Scientist: The target is small nuclear ribonucleoprotein E: MSSKQTKQTNLPPINLIFKFLQQSSVVTIWLYEQTQSRIQGKIRGFDEFMNIVIDDAVELSNGKKSELGRILLKGDNITLISSLDV

The starting nanobody, numbered sequentially along its chain, is: QVQLQESGGGLVQAGGSLRLSCAASGRTFSPRNMGWFRQAPGKEREFVAAVFRSLGSAYYADSVKGRFTISRDNAKNTVFLQMNSLKPEDTAVYYCAGTDSTFFIYNSGEADYWGKGTQVTVSS

The two are predicted to dock like this:
């Protein structure tokens, strides 16, 4: 049996979404053409097309915080998802 | 209404393998997303694995990743869980779950349908 592990960094993006869901990570999400604002919250669910349900969502824009509750983000509008819990 | 029936549980020695099956019956369509949860005595029901119907993407809890494989046969409206390298910690009642939502089933509250469960016991 081989004991050698080769690192692979080309994970499908949806696997990262699953990881954030498992860890209950607070994620930050940037949307297409909305460079001055972002969404923060916890991923509740996702589908195969990266449509994502966010719980406890807040919008952060120009120093203002707006509570959005539970929202659905369409995958086509998402440009970046990040978390400190990597 | 969709009805889920698990089978394939039993007693197995550590290091052994079992294959669980879950047949969906009722109307003509199986649930869009199906998965497996498990519950050990005194513990909460926890996610094990799930698979999407359309693209067949599968996701696993960290505790079973690399040892368990979920698959589905859409022609038979059946989902399977191949469990290899079993450990005593895998001892639990395993429940099949499904939803008509396109969304991935991770939390037990998101399932629309549940089977009655099948016991898996892994002896050391």
């Amino acid at each position: 049996m081989s004991s050698k592990q080769t690192k692979q960094t080309n994970l499908p993006p949806i696997n990262l979404i699953f990881k954030f869901l498992q860890q209950s990570s607070v994620v930050t999400i940037w949307l297409y053409e909305q460079t001055q604002s972002r969404i923060q919250g916890k991923i509740r669910g996702f589908d195969e097309f990266m449509n994502i349900v966010i719980d406890d969502a807040v919008e952060l824009s120009n120093g203002k915080k707006s509570e959005l509750g539970r929202i659905l983000l369409k995958g086509d509008n998402i440009t970046l998802i990040s978390s400190l819990d990597v | 209404q969709v009805q889920l029936q698990e089978s394939g549980g039993g007693l197995v020695q550590a290091g052994g393998s079992l294959r669980l099956s879950c047949a969906a019956s009722g109307r003509t369509f199986s649930p869009r997303n199906m998965g497996w949860f498990r519950q050990a005595p005194g513990k909460e029901r926890e996610f094990v694995a799930a698979v999407f119907r359309s693209l067949g993407s599968a996701y696993y809890a960290d505790s079973v990743k690399g040892r368990f494989t979920i698959s589905r046969d859409n022609a038979k409206n059946t989902v399977f869980l191949q469990m290899n390298s079993l450990k005593p910690e895998d001892t639990a009642v395993y429940y099949c779950a499904g939803t008509d939502s396109t969304f991935f089933i991770y939390n037990s509250g998101e399932a629309d349908y549940w089977g009655k469960g099948t016991q898996v016991t892994v002896s050391s």

Colleague: All structures and binding outcomes here are inferred by computation, not measured.

Scientist: What does F to N at position 52 of the binder do?

Colleague: Predicted affinity stays about the same, so the mutation is not kept. In CDR2, F52 rests against target F46, D47 and E48. Asparagine touches only E48, but hydrogen-bonds to it. Binder R32 and T102 gain polar contacts with target E48 and D47, respectively, which may offset the lost packing.

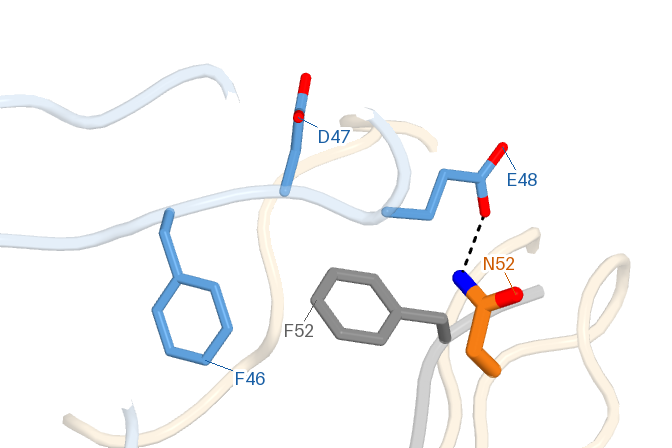
F to N at position 52 beside target F46, D47 and E48, with the old side chain gray, the new one orange and target residues blue. Each close-up shows one of several predicted models, with close polar atoms joined by dashes; the text counts only contacts that most of the models share.

Scientist: And S to K at position 54, also in CDR2?

Colleague: This variant is predicted to bind about as well as the starting design, which stays. Serine only grazes target E48. Lysine hydrogen-bonds to it through the backbone but forms no salt bridge, so the added charge seems to go unused.

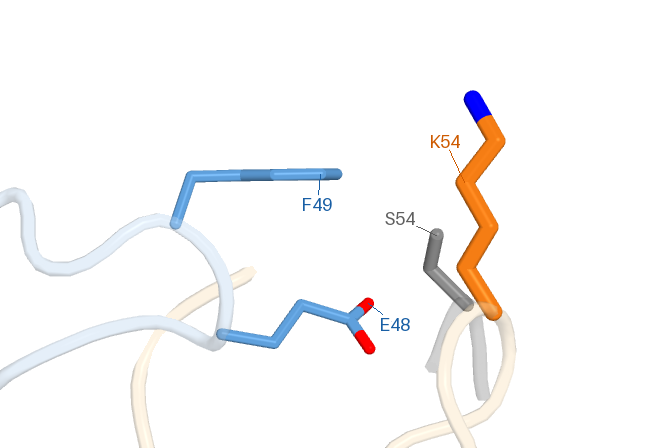
S to K at position 54 near target E48 and F49, with the old binder overlaid on the new pose.

Scientist: What about E to Y at position 110, in CDR3?

Colleague: Predicted affinity falls. Glutamate forms a salt bridge with target R44, which neutral tyrosine cannot replace. That is a plausible cause, though the tyrosine's placement is uncertain.

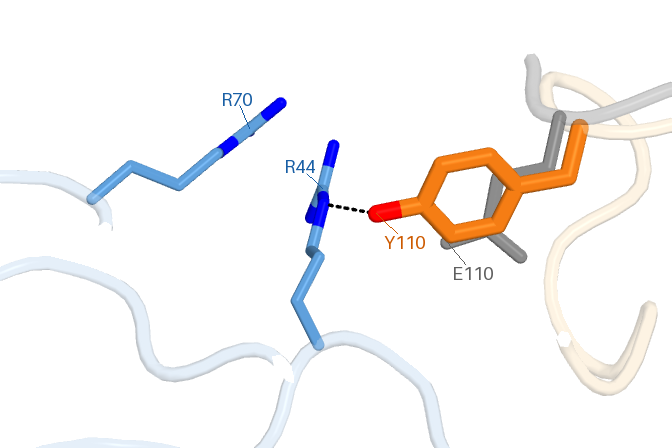
E to Y at position 110, with target R44 and R70.

Scientist: How does F to R at position 52 fare?

Colleague: It is expected to reduce affinity. Arginine might seem suited to the target's acidic D47 and E48, but it replaces a ring that packs against both and against F46. With no reliable pose, the cause remains unclear.

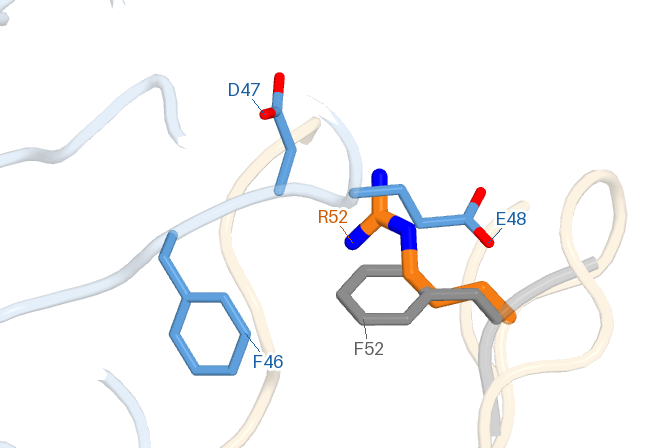
F to R at position 52, overlaid on the earlier pose, with target F46, D47 and E48.

Scientist: And Y to K at position 106, in CDR3?

Colleague: Predicted affinity is lower. Tyrosine lies against F18, L21 and Q22 on the target's helix. Lysine cannot be placed with confidence, but a flexible, charged chain is probably a poor match for that largely nonpolar surface.

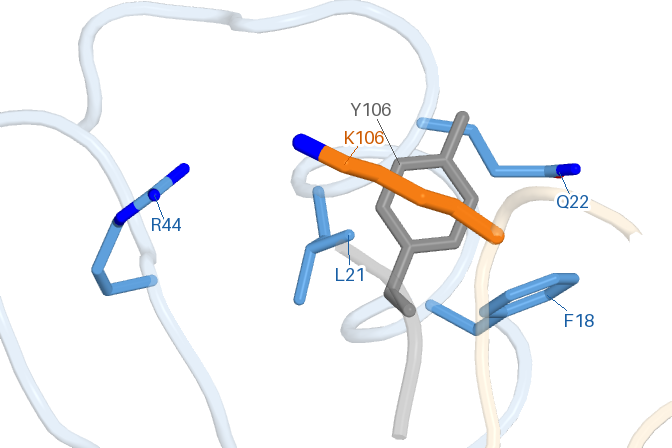
Y to K at position 106, with target F18, L21, Q22 and R44.

Scientist: What happens with S to R at position 54?

Colleague: Predicted affinity rises sharply, making this the best design so far. Where serine hardly reached the target, arginine packs against E48 and F49 and forms a salt bridge with E48. Its flat guanidinium group may allow a combination of packing and charge pairing that lysine misses. Binder R32 also gains a salt bridge to target E48, and binder Y59 a hydrogen bond to target N15, although a few other contacts are lost.

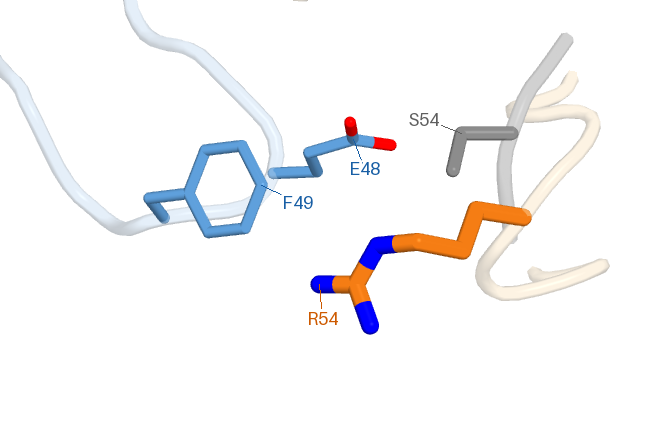
S to R at position 54, with target E48 and F49.

Scientist: With R54 carried forward, what does F to Y at position 52 do?

Colleague: The variant is predicted to bind far worse. Only a hydroxyl is added, so perhaps the ring's niche against target F46, D47 and E48 has no room for it. No dependable pose is available to support that idea.

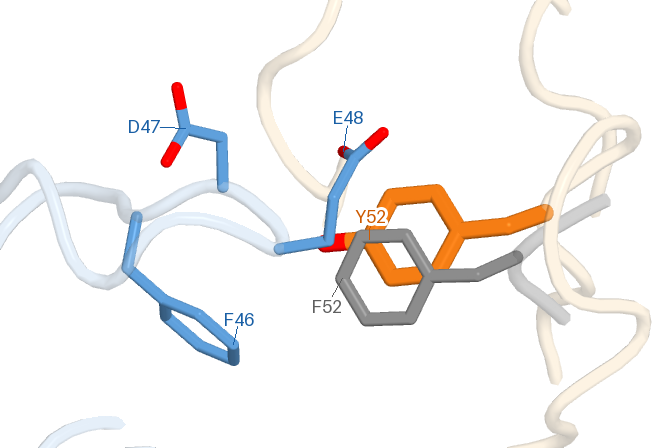
F to Y at position 52, with target F46, D47 and E48.

Scientist: And N to D at position 107, in CDR3?

Colleague: Predicted affinity falls steeply. Asparagine packs against target R44 and hydrogen-bonds to its backbone. Aspartate trades those contacts for a salt bridge with R44, while binder R32 and T102 lose contacts at the target's acidic patch. The amide can donate a hydrogen bond, which may matter more here than charge.

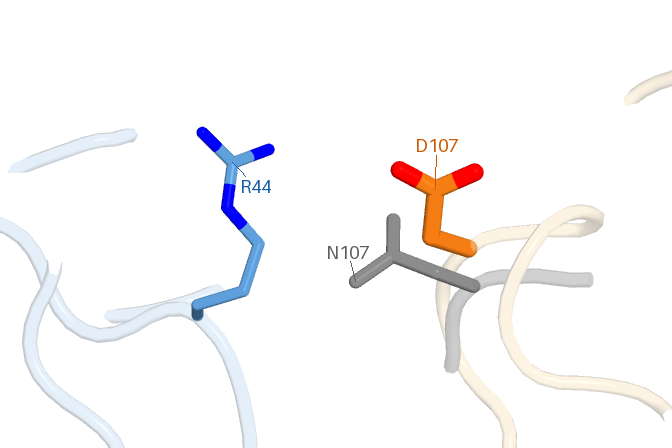
N to D at position 107, with target R44.

Scientist: What about Y to F at position 106?

Colleague: Predicted affinity is much lower. Both rings contact target F18, L21 and Q22, so local packing does not explain it. Elsewhere, binder R32 loses its salt bridge to target E48, and binder L55 and T102 stop packing on that residue. The hydroxyl may influence how the whole binder sits.

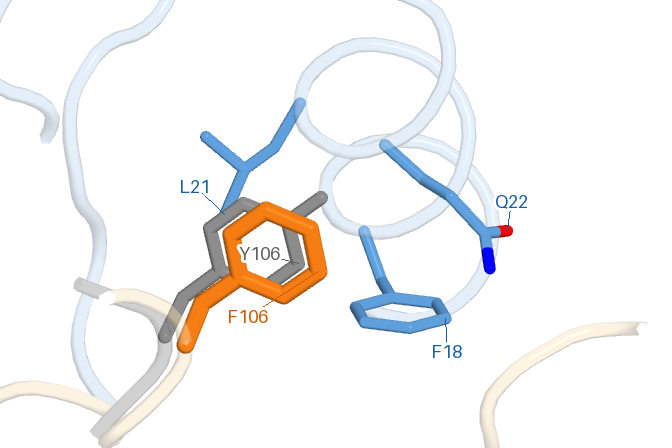
Y to F at position 106, with target F18, L21 and Q22.

Scientist: How does E to D at position 110 compare?

Colleague: It is expected to enhance affinity, and it joins R54 in the best design so far. With binder R54 present, E110 only brushes target R44, whereas aspartate makes the salt bridge. The shorter chain probably holds the same charge in a better position.

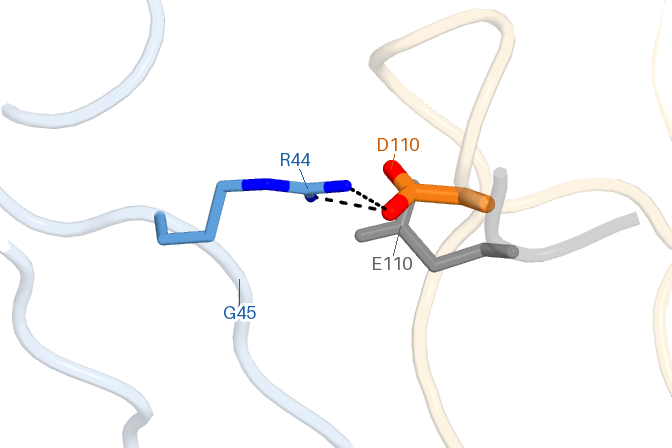
E to D at position 110, with target R44 and G45.

Scientist: On that background, what does Y to K at position 106 do?

Colleague: It is predicted to bind much worse. The pose is again uncertain, but removing the ring from target F18, L21 and Q22 is a likely cost.

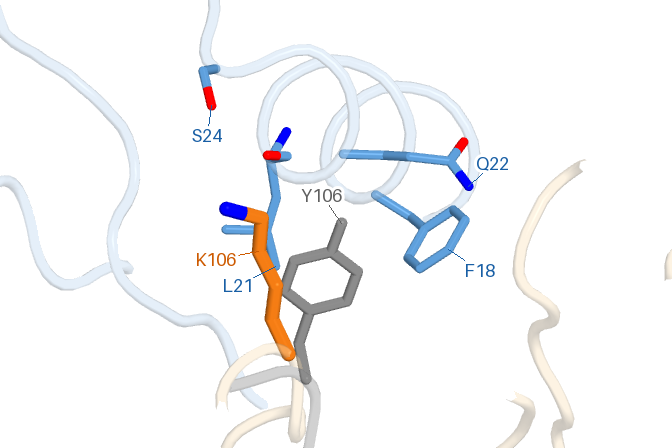
Y to K at position 106, overlaid on the earlier pose, with target F18, L21, Q22 and S24.

Scientist: And F to T at position 52?

Colleague: Predicted affinity falls. Threonine gives up the packing on target F46, D47 and E48 and makes no lasting contact of its own. Binder R54 also loses touch with target F49. Unlike asparagine earlier, threonine finds no compensating hydrogen bond, which may explain the difference.

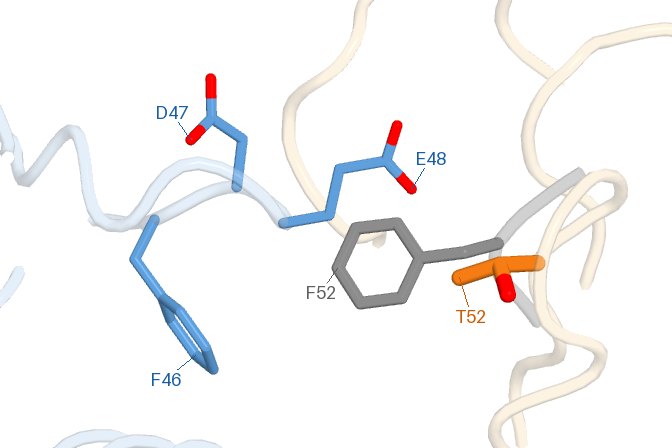
F to T at position 52, with target F46, D47 and E48.

Scientist: What comes of F to L at position 104, in CDR3?

Colleague: Predicted affinity is essentially unchanged, and phenylalanine stays. Leucine preserves both the packing against target F18 and F46 and the backbone-to-backbone hydrogen bond with F46. An aromatic ring therefore seems optional here.

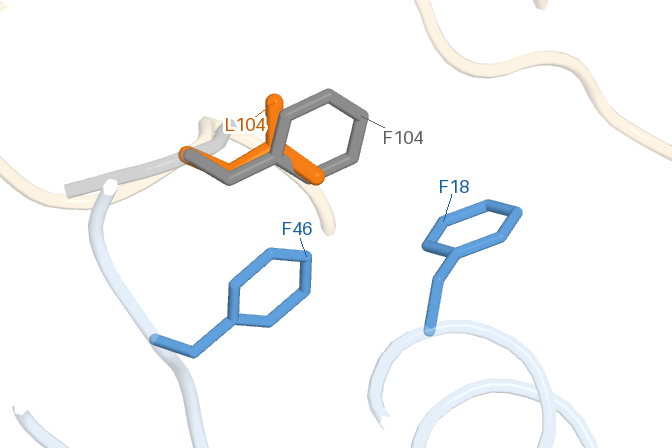
F to L at position 104, with target F18 and F46.

Scientist: And next door, F to W at position 103?

Colleague: Predicted affinity is higher, so W103 is carried forward. Phenylalanine covers target G45, F46, D47 and V53. Tryptophan keeps those and also reaches N51, I52 and L72, so its larger ring probably covers the strand surface more fully. Binder T102 gains a backbone-to-backbone hydrogen bond with target E48 as well.

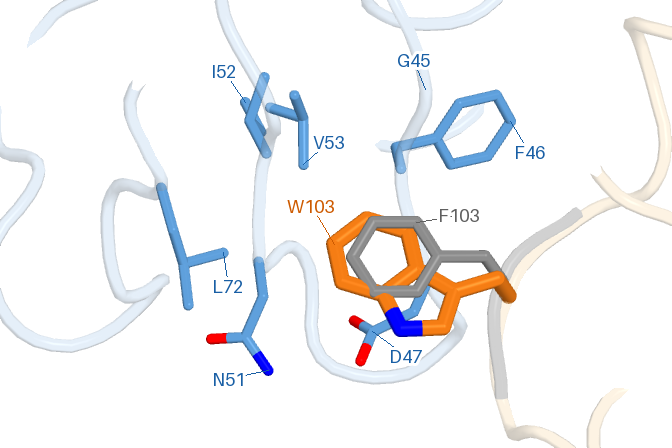
F to W at position 103, with target G45, F46, D47, N51, I52, V53 and L72.

Scientist: What about T to P at position 102?

Colleague: That mutation is expected to reduce affinity. This CDR3 threonine hydrogen-bonds to target D47, packs along D47 to F49, and pairs its backbone with that of E48. Proline merely skims target F46 and D47. It has neither a hydroxyl nor a backbone NH, and its rigidity may also reshape the loop.

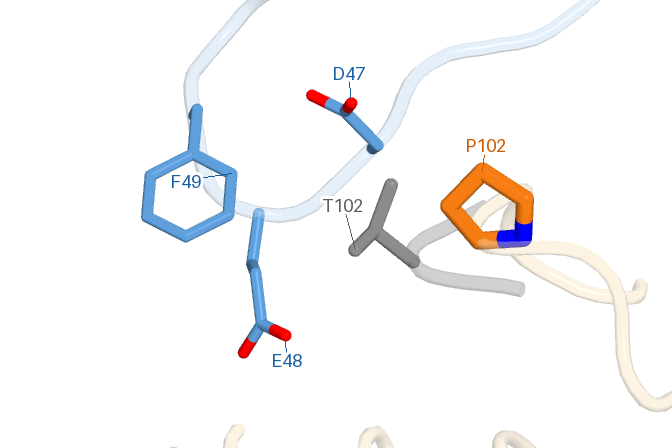
T to P at position 102, with target D47, E48 and F49.

Scientist: How does L to S at position 55, in CDR2, fare?

Colleague: The variant is predicted to bind worse. Leucine packs against target E48, while serine hydrogen-bonds to it through both backbone and side chain. Binder D62 gains a salt bridge to target K19, but binder R32 loses its bridge to target E48, and binder T102 loses its hold on target D47. The new polar contacts apparently do not cover these losses.

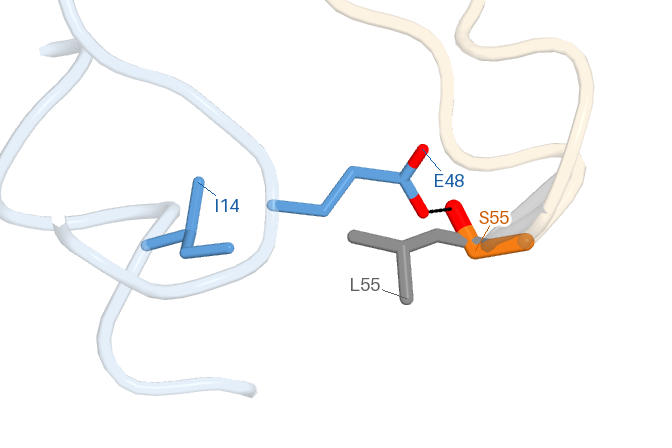
L to S at position 55, with target I14 and E48.

Scientist: Which design is best overall?

Colleague: The one combining S to R at position 54, F to W at position 103 and E to D at position 110. It is predicted to bind far better than the start, with a confidently modelled interface. Its sequence is: QVQLQESGGGLVQAGGSLRLSCAASGRTFSPRNMGWFRQAPGKEREFVAAVFRRLGSAYYADSVKGRFTISRDNAKNTVFLQMNSLKPEDTAVYYCAGTDSTWFIYNSGDADYWGKGTQVTVSS

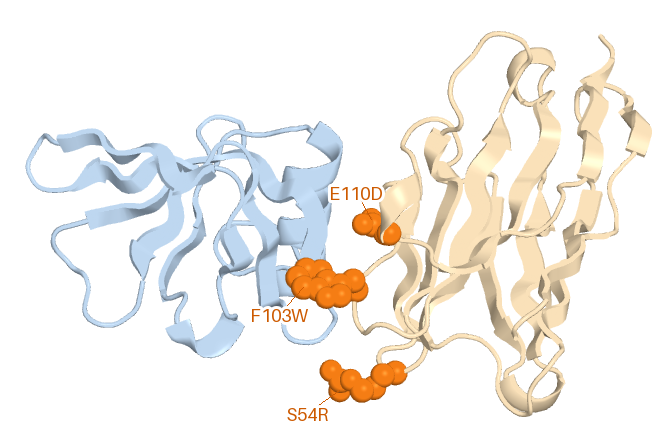
The whole final complex, with the target pale blue, the binder pale orange and side chains that differ from the start as orange spheres.

Scientist: So what does this target want from a binder?

Colleague: Around target D47, E48 and F49, the predictions favor close packing combined with polar contacts. Binder R32 and R54 supply salt bridges, F52 and L55 supply nonpolar surface, and T102 supplies hydrogen bonds.

On the target's strands, they favor a large aromatic at binder position 103 and a hydrophobic residue, F or L, at 104. Target R44 is best met by a short acid at binder position 110 and a neutral amide at 107. Against the target's helix, binder F47, Y59 and Y106 gather around target F18, and position 106 prefers tyrosine even to phenylalanine.

In the binder, the predictions argue against R, Y or T at 52, serine at 55, proline at 102, K or F at 106, aspartate at 107 and tyrosine at 110. They also suggest judging a new salt bridge or hydrogen bond by what it displaces, since gaining one can still leave predicted affinity lower.